Client: The target is the RelE/StbE replicon stabilization toxin from Actinomycetes.

Target sequence: MLYEIEWTAAALRELRKLDKQASRRIALAVTALGSDPRPFGCRALTGLPSGVMRIRVGDYRVVYQVEDTRVVVTVVRVAHRREVYRDL

Starting nanobody: QVQLVESGGGMVQPGGSLRLSCAASGFTSRFYAMSWVRRAPGKGPEWVSTIISNVDLTYYADSVKGRFTISRDNAKNTLYLQMNSLKPEDTALYYCARPTGFDDDGIKYDHWGQGTQVTVSS

In silico complex, binder last:
Amino acid sequence: MLYEIEWTAAALRELRKLDKQASRRIALAVTALGSDPRPFGCRALTGLPSGVMRIRVGDYRVVYQVEDTRVVVTVVRVAHRREVYRDL
Amino acid sequence: QVQLVESGGGMVQPGGSLRLSCAASGFTSRFYAMSWVRRAPGKGPEWVSTIISNVDLTYYADSVKGRFTISRDNAKNTLYLQMNSLKPEDTALYYCARPTGFDDDGIKYDHWGQGTQVTVSS
Repeated sequence: MLYEIEWTAAALRELRKLDKQASRRIALAVTALGSDPRPFGCRALTGLPSGVMRIRVGDYRVVYQVEDTRVVVTVVRVAHRREVYRDL
Repeated sequence: QVQLVESGGGMVQPGGSLRLSCAASGFTSRFYAMSWVRRAPGKGPEWVSTIISNVDLTYYADSVKGRFTISRDNAKNTLYLQMNSLKPEDTALYYCARPTGFDDDGIKYDHWGQGTQVTVSS
């Protein structure tokens, strides 16, 4: 089953600020979430709504929400590891 | 059923242009990443370009950057590859494909078209 991938406006703005190589790696890692929304190394974020997850891509963190009933993954944040939780 | 059908290939001289099309059916392509992949004679598949779902983000292999442009028309559920300044090394069978992930061996795809031949020769 392949999940649809959606991006918030905030996540897209963050992705567009990155250099091309980093943004490509992150975009491809996000594409992979469509077939496996809970890959090895993912983490559920406590203190947030159920289904909010995080993966690592180099020095960056991708925060996303998985909605299994809708078969959708929504990317919420793309940020450097030092900044990823600042505005959640 | 998911189907991808490429068209627009042909024979051109070096420096020429072609526009490839990929008609998608069985899914709404704007919600998914889509790629062009090519296979030159006697070689394995080479990733060319990817366009990301629901947004205007595009990525290119270094060998085609500045010469090729990926785009899509959501109303027609159709993916395009505009190829300018074509070179003999661009000669290949060109596929559209739907990426689902990647590993150490490259990008994985769950559906492929039949391919359209591009031949660049003088």

Consultant: The structures and binding effects here are model predictions, so experiments could show something different.

Client: Numbering each chain sequentially, binder G101 in CDR3 only grazes target T31 and A32. Can I order G101→P without losing binding?

Consultant: Yes, predicted binding improves greatly, and this becomes the current lead. Proline rests against target A32 and may stiffen the loop. The pose shifts: binder R30 gains a salt bridge to target E4, while binder S53 loses its hydrogen bond to the backbone of target I5.

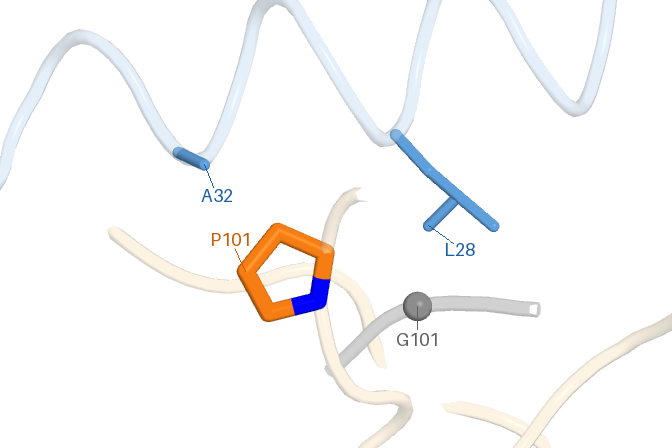
G101→P by target L28 and A32, with the old binder laid onto the new pose (old residue gray, new orange, target blue). Only one of the repeated predictions is pictured each time, with dashes for its possible hydrogen bonds; the text goes by what most predictions agree on, which may be fewer bonds.

Client: Summarise the effect of F31→D in CDR1, where the ring lies against target L2 and E4.

Consultant: Much weaker predicted binding. No reliable pose emerges. Aspartate probably sacrifices the ring's packing and repels target E4.

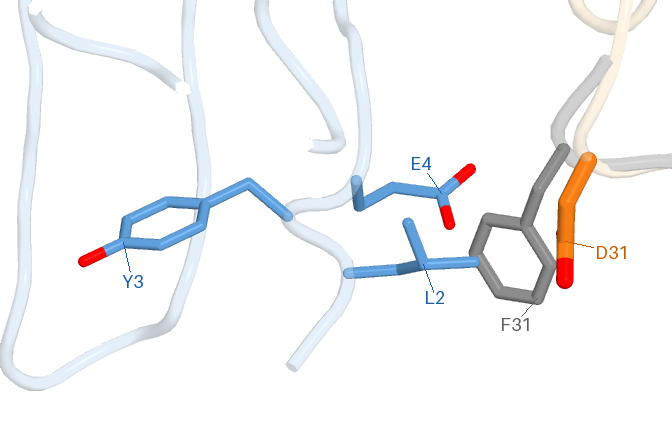
F31→D by target L2, Y3 and E4.

Client: Does P101→R, replacing the contact with target A32, improve on the current lead?

Consultant: No, modelled binding declines. Arginine finds no lasting partner, though binder F102 picks up target R25. The compact proline seems to suit this helix better.

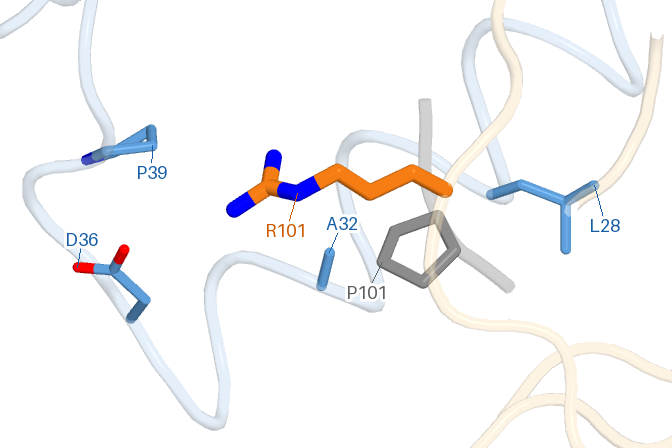
P101→R by target L28, A32, D36 and P39.

Client: Can I safely order F31→R, giving up the ring on target L2 and E4?

Consultant: No, binding is expected to drop. Arginine forms a salt bridge with target E4 and a hydrogen bond to the L2 backbone, but binder Y59 loses its bond to the backbone of target S23. The new polar contacts apparently cannot make up for the losses.

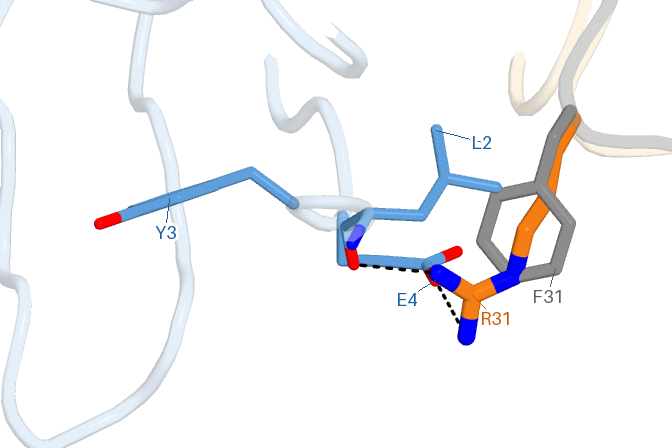
F31→R by target L2, Y3 and E4.

Client: Binder P99 in CDR3 sits against target L28. What follows from P99→W?

Consultant: Sharply reduced predicted binding. The mutant has no convincing pose, perhaps because tryptophan is too bulky here or the loop needs proline's constraint.

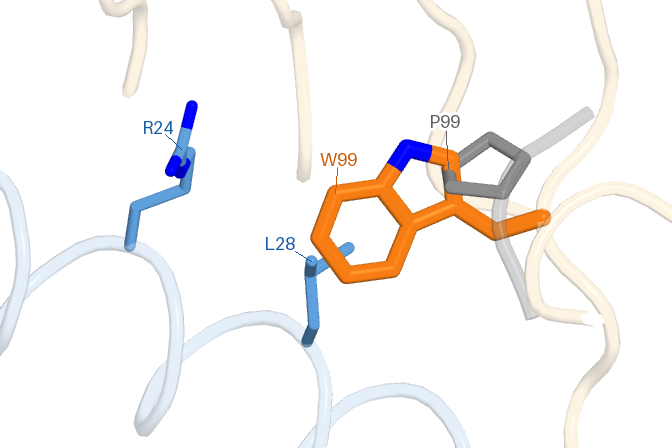
P99→W laid onto the earlier pose, by target R24 and L28.

Client: Binder I52 in CDR2 touches target A27 and L28. Does I52→L beat the current lead?

Consultant: No, computed binding falls steeply. The binder's placement becomes uncertain. Leucine is similarly hydrophobic, so the position of the branch probably matters.

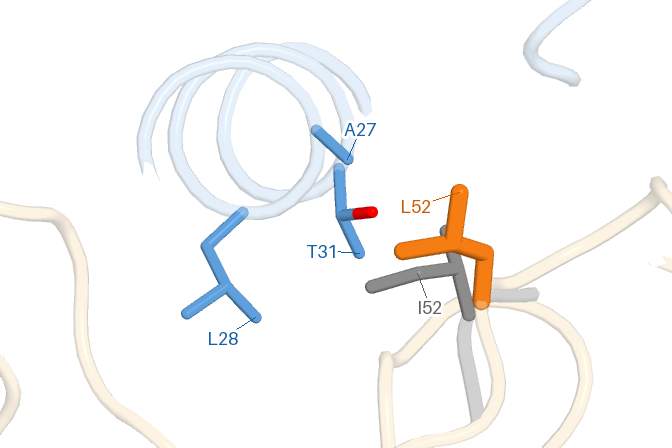
I52→L by target A27, L28 and T31.

Client: Binder Y59 in CDR2 lies along target S23, R24 and A27, hydrogen bonding to the side chain and backbone of S23. Is Y59→L safe to order?

Consultant: No, expect a large loss of binding. No dependable pose remains, plausibly because leucine has neither the ring nor the hydroxyl.

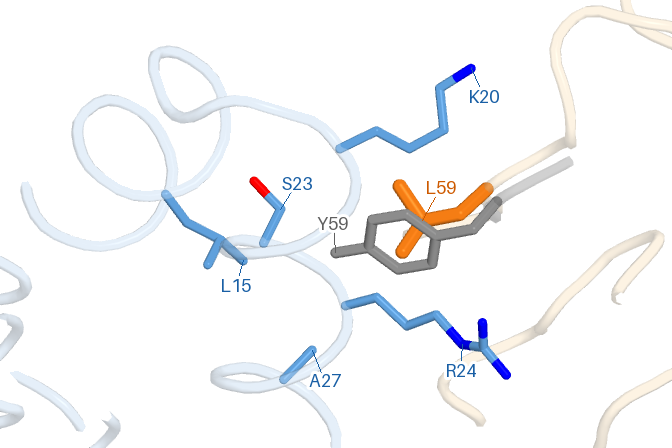
Y59→L by target S23, R24 and A27.

Client: Summarise S53→D, at a CDR2 serine that just brushes target T31.

Consultant: Essentially unaltered predicted binding, so the current lead stays. Aspartate has no stable contact, and binder N54 and V55 let go of target I5 and W7 respectively, apparently at little cost.

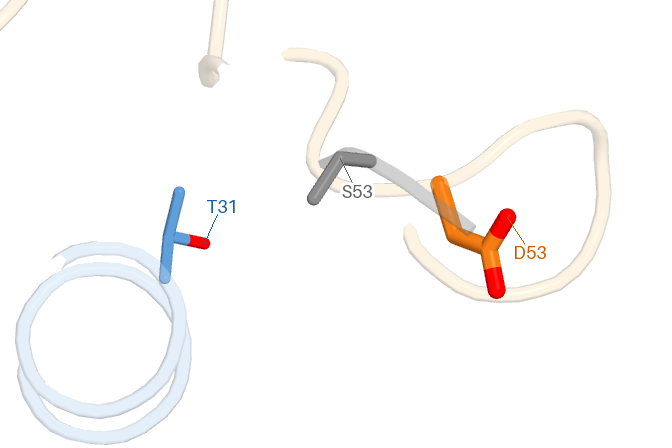
S53→D by target T31.

Client: Binder S29 in CDR1 has no lasting target contact. Does S29→F improve binding?

Consultant: Yes, predicted binding improves, and the current lead is now S29→F + G101→P. Phenylalanine makes no steady contact either, though binder V55 gains target L12. The effect may be indirect, through loop shape.

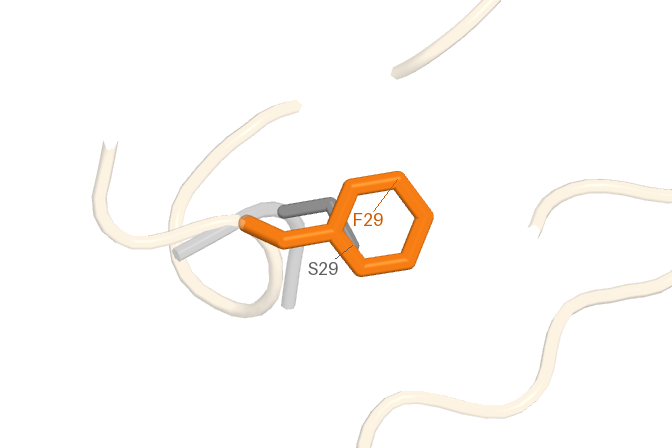
S29→F, with no target residue close enough to draw.

Client: In this lead, binder I52 touches target A27. Can I order I52→L on this background?

Consultant: No, binding is expected to drop heavily. Leucine keeps target A27, but binder V55 and L57 lose target L12 and L15. The altered branching may displace the neighbouring stretch of CDR2.

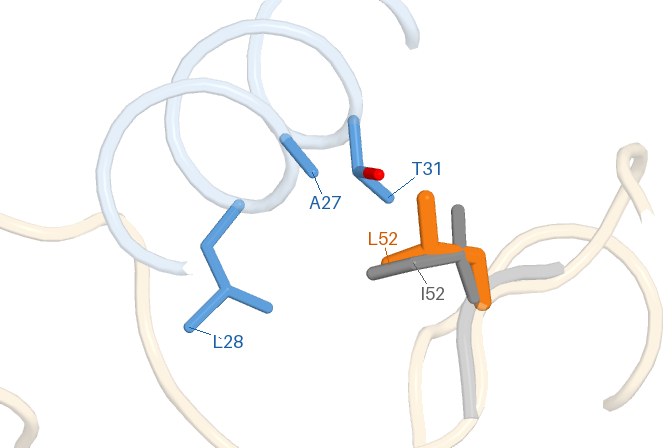
I52→L by target A27, L28 and T31.

Client: What is the consequence of Y59→T, replacing the tyrosine on target S23, R24 and A27?

Consultant: Greatly reduced modelled binding. Threonine keeps only target R24, its hydroxyl presumably falling short of S23. New hydrogen bonds from binder N54 to target W7 and T31 do not compensate.

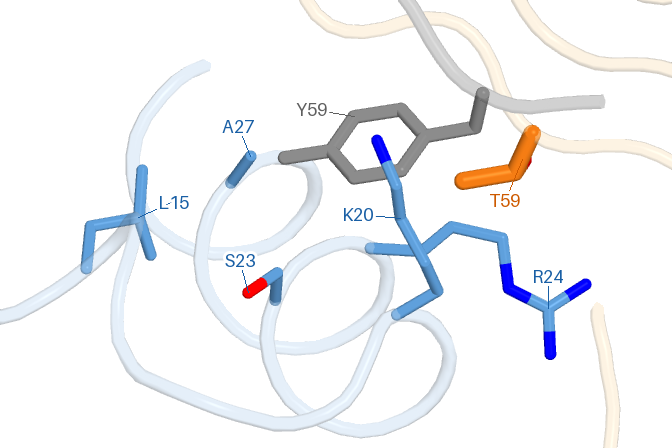
Y59→T by target S23, R24 and A27.

Client: Binder N54 in CDR2 only skims target I5. Is N54→S better than the current lead?

Consultant: No, predicted binding is on a par, and the mutation is not kept. Serine touches target I5 and hydrogen bonds to W7, suggesting that either small polar residue serves.

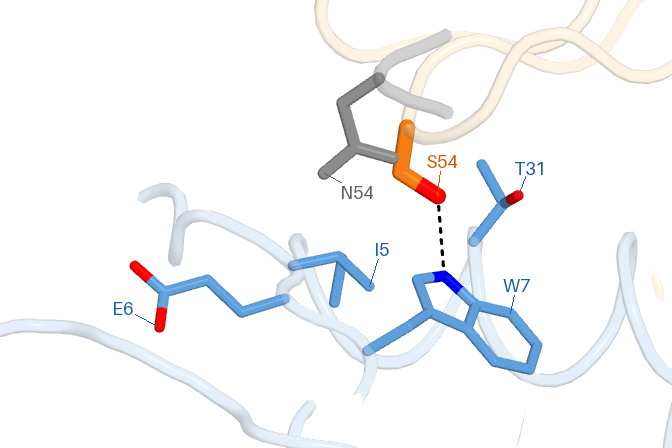
N54→S by target I5, W7 and T31.

Client: Binder L57 in CDR2 meets target L15 and R16. Can I order L57→W without risk?

Consultant: No, binding is predicted to drop. Tryptophan reaches target W7, L12, L15 and A27, but binder V55 loses target W7 and L12. The larger ring seems to crowd out its neighbour.

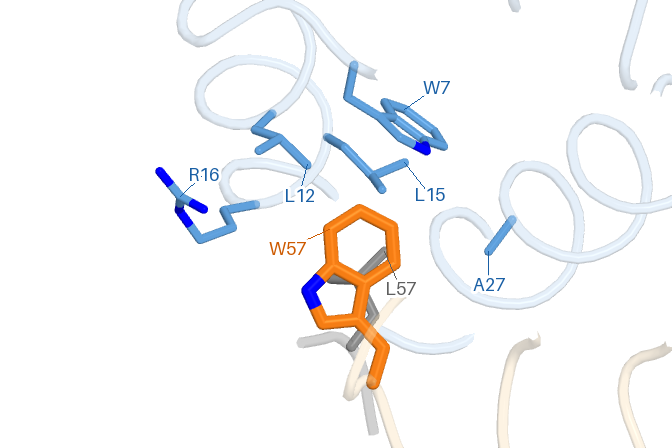
L57→W by target W7, L12, L15, R16 and A27.

Client: Summarise Y59→M, at the tyrosine that hydrogen bonds to target S23.

Consultant: Far weaker computed binding. Methionine touches only target R24. Like leucine and threonine, it probably fails to replace a ring that holds a hydroxyl within reach of target S23.

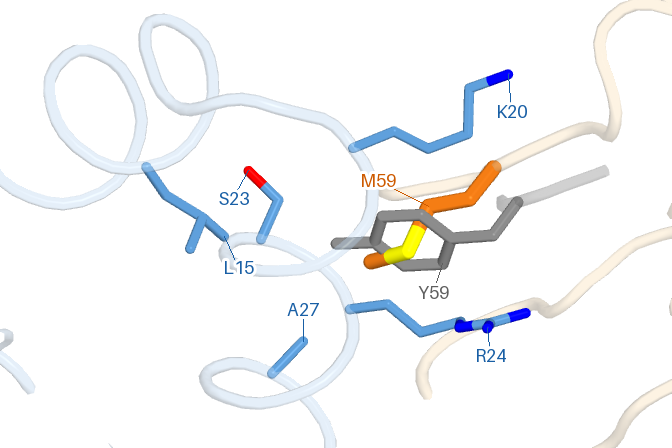
Y59→M by target S23, R24 and A27.

Client: Binder A33 in CDR1 lightly touches target L28 and T31. Does A33→H improve on the current lead?

Consultant: No, predicted binding declines sharply. There is no credible pose, which suggests little spare room against this helix.

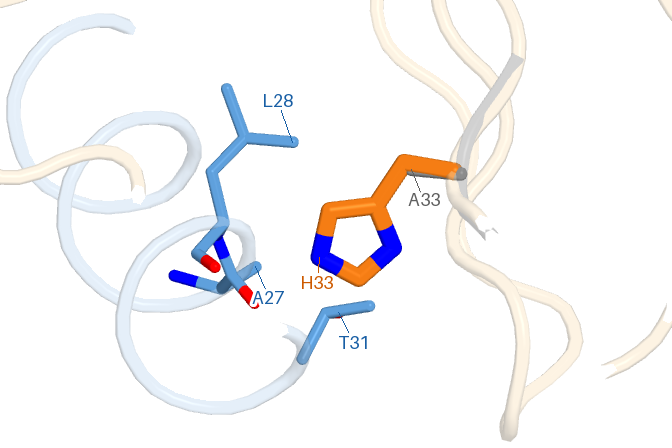
A33→H laid onto the earlier pose, by target A27, L28 and T31.

Client: Binder F31 now covers target L2, Y3 and E4. Can I order F31→W and keep binding?

Consultant: No, a large drop is expected. Tryptophan touches the same residues, while binder L57 loses target L15. The contacts do not readily explain so large an effect.

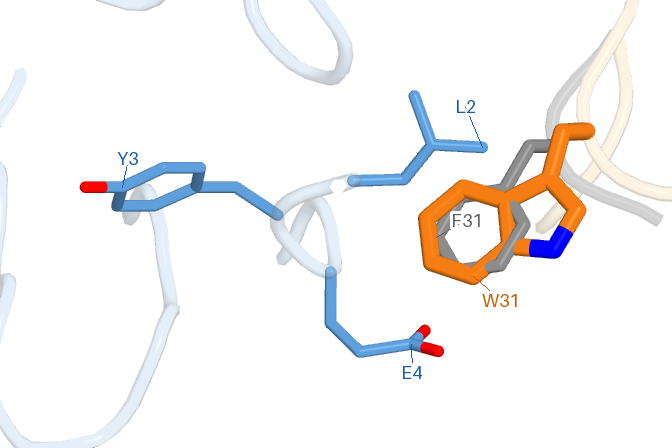
F31→W by target L2, Y3 and E4.

Client: What does A33→Y do, at the alanine bordering target L28 and T31?

Consultant: It greatly reduces predicted binding. As with histidine, no pose is trustworthy, and crowding is the likely cause.

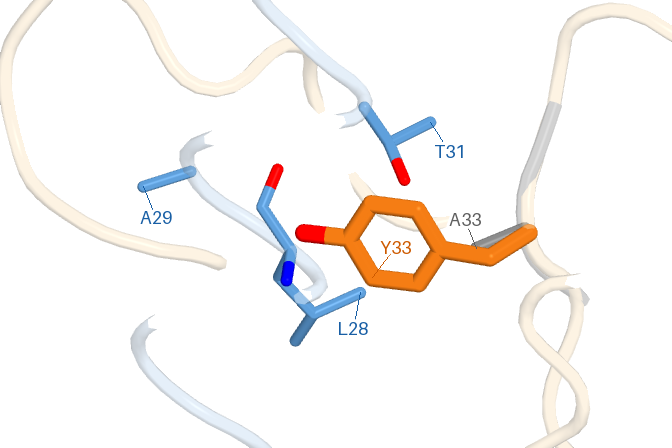
A33→Y laid onto the earlier pose, by target L28, A29 and T31.

Client: Does I52→R, replacing the contact with target A27, bind better than the current lead?

Consultant: No, modelled binding is far weaker. The mutant finds no clear placement, probably because a long, charged side chain fits poorly on this largely nonpolar patch.

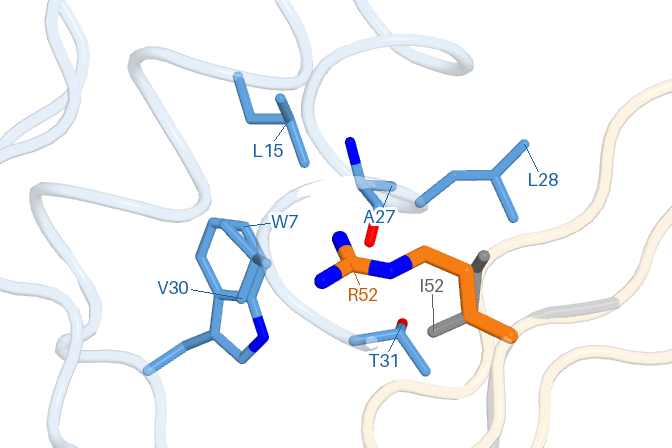
I52→R laid onto the earlier pose, by target W7, L15, A27, L28, V30 and T31.

Client: Binder D103 in CDR3 makes no stable target contact. Can I order D103→G without losing binding?

Consultant: Yes, predicted binding improves greatly, making this the current lead. Glycine has no steady contact itself, but binder D104 gains a backbone-to-backbone hydrogen bond with target G58, and binder N54 bonds to target W7 and T31. Binder Y59 gives up target A27. Glycine's flexibility may let CDR3 settle against the target loop.

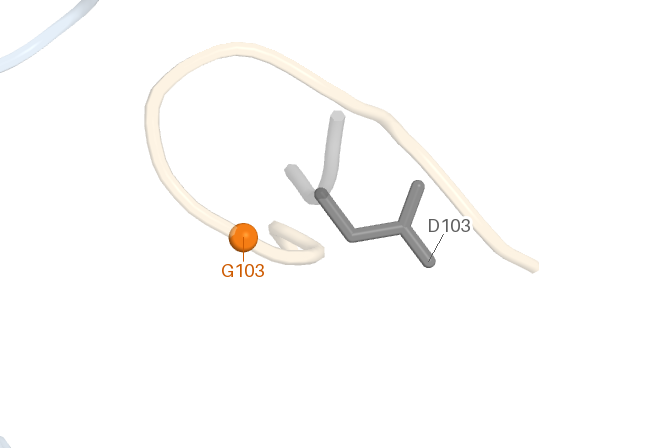
D103→G, with no target residue close enough to draw.

Client: Which design ranks highest overall?

Consultant: S29→F + G101→P + D103→G, which has a confidently modelled interface and is predicted to bind far better than the start.

Its sequence: QVQLVESGGGMVQPGGSLRLSCAASGFTFRFYAMSWVRRAPGKGPEWVSTIISNVDLTYYADSVKGRFTISRDNAKNTLYLQMNSLKPEDTALYYCARPTPFGDDGIKYDHWGQGTQVTVSS

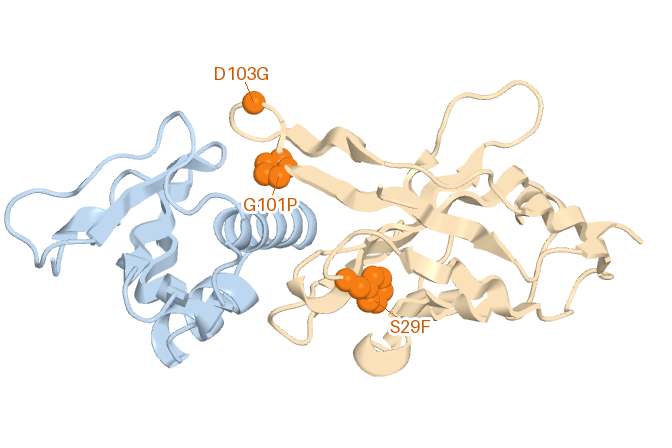
The whole complex, with the target pale blue, the binder pale orange, and S29→F + G101→P + D103→G as orange spheres.

Client: What does this target want from a binder?

Consultant: The predictions favor closely fitted nonpolar side chains along the target helix from S23 to A32. Binder I52 lies on target A27 and L28, binder P99 and I107 share target L28, and binder P101 covers target A29 and A32. At the helix's other end, they favor tyrosine at binder position 59, hydrogen bonding to target S23.

Beside that helix, binder V55 and L57 cover target W7, L12 and L15, and a small polar residue at binder position 54 bonds to target W7. Binder F31 spans target L2 to E4, with binder R30 supplying the salt bridge. Phenylalanine at binder position 29 and glycine at 103 are also favored, probably for their effects on loop shape.

The predictions argue against added bulk at binder positions 33, 57 and 99, against the charged replacements tried at 31, 52 and 101, and against removing the tyrosine at 59. Even the conservative I52→L and F31→W carry large predicted costs, so shape appears to matter as much as chemical class.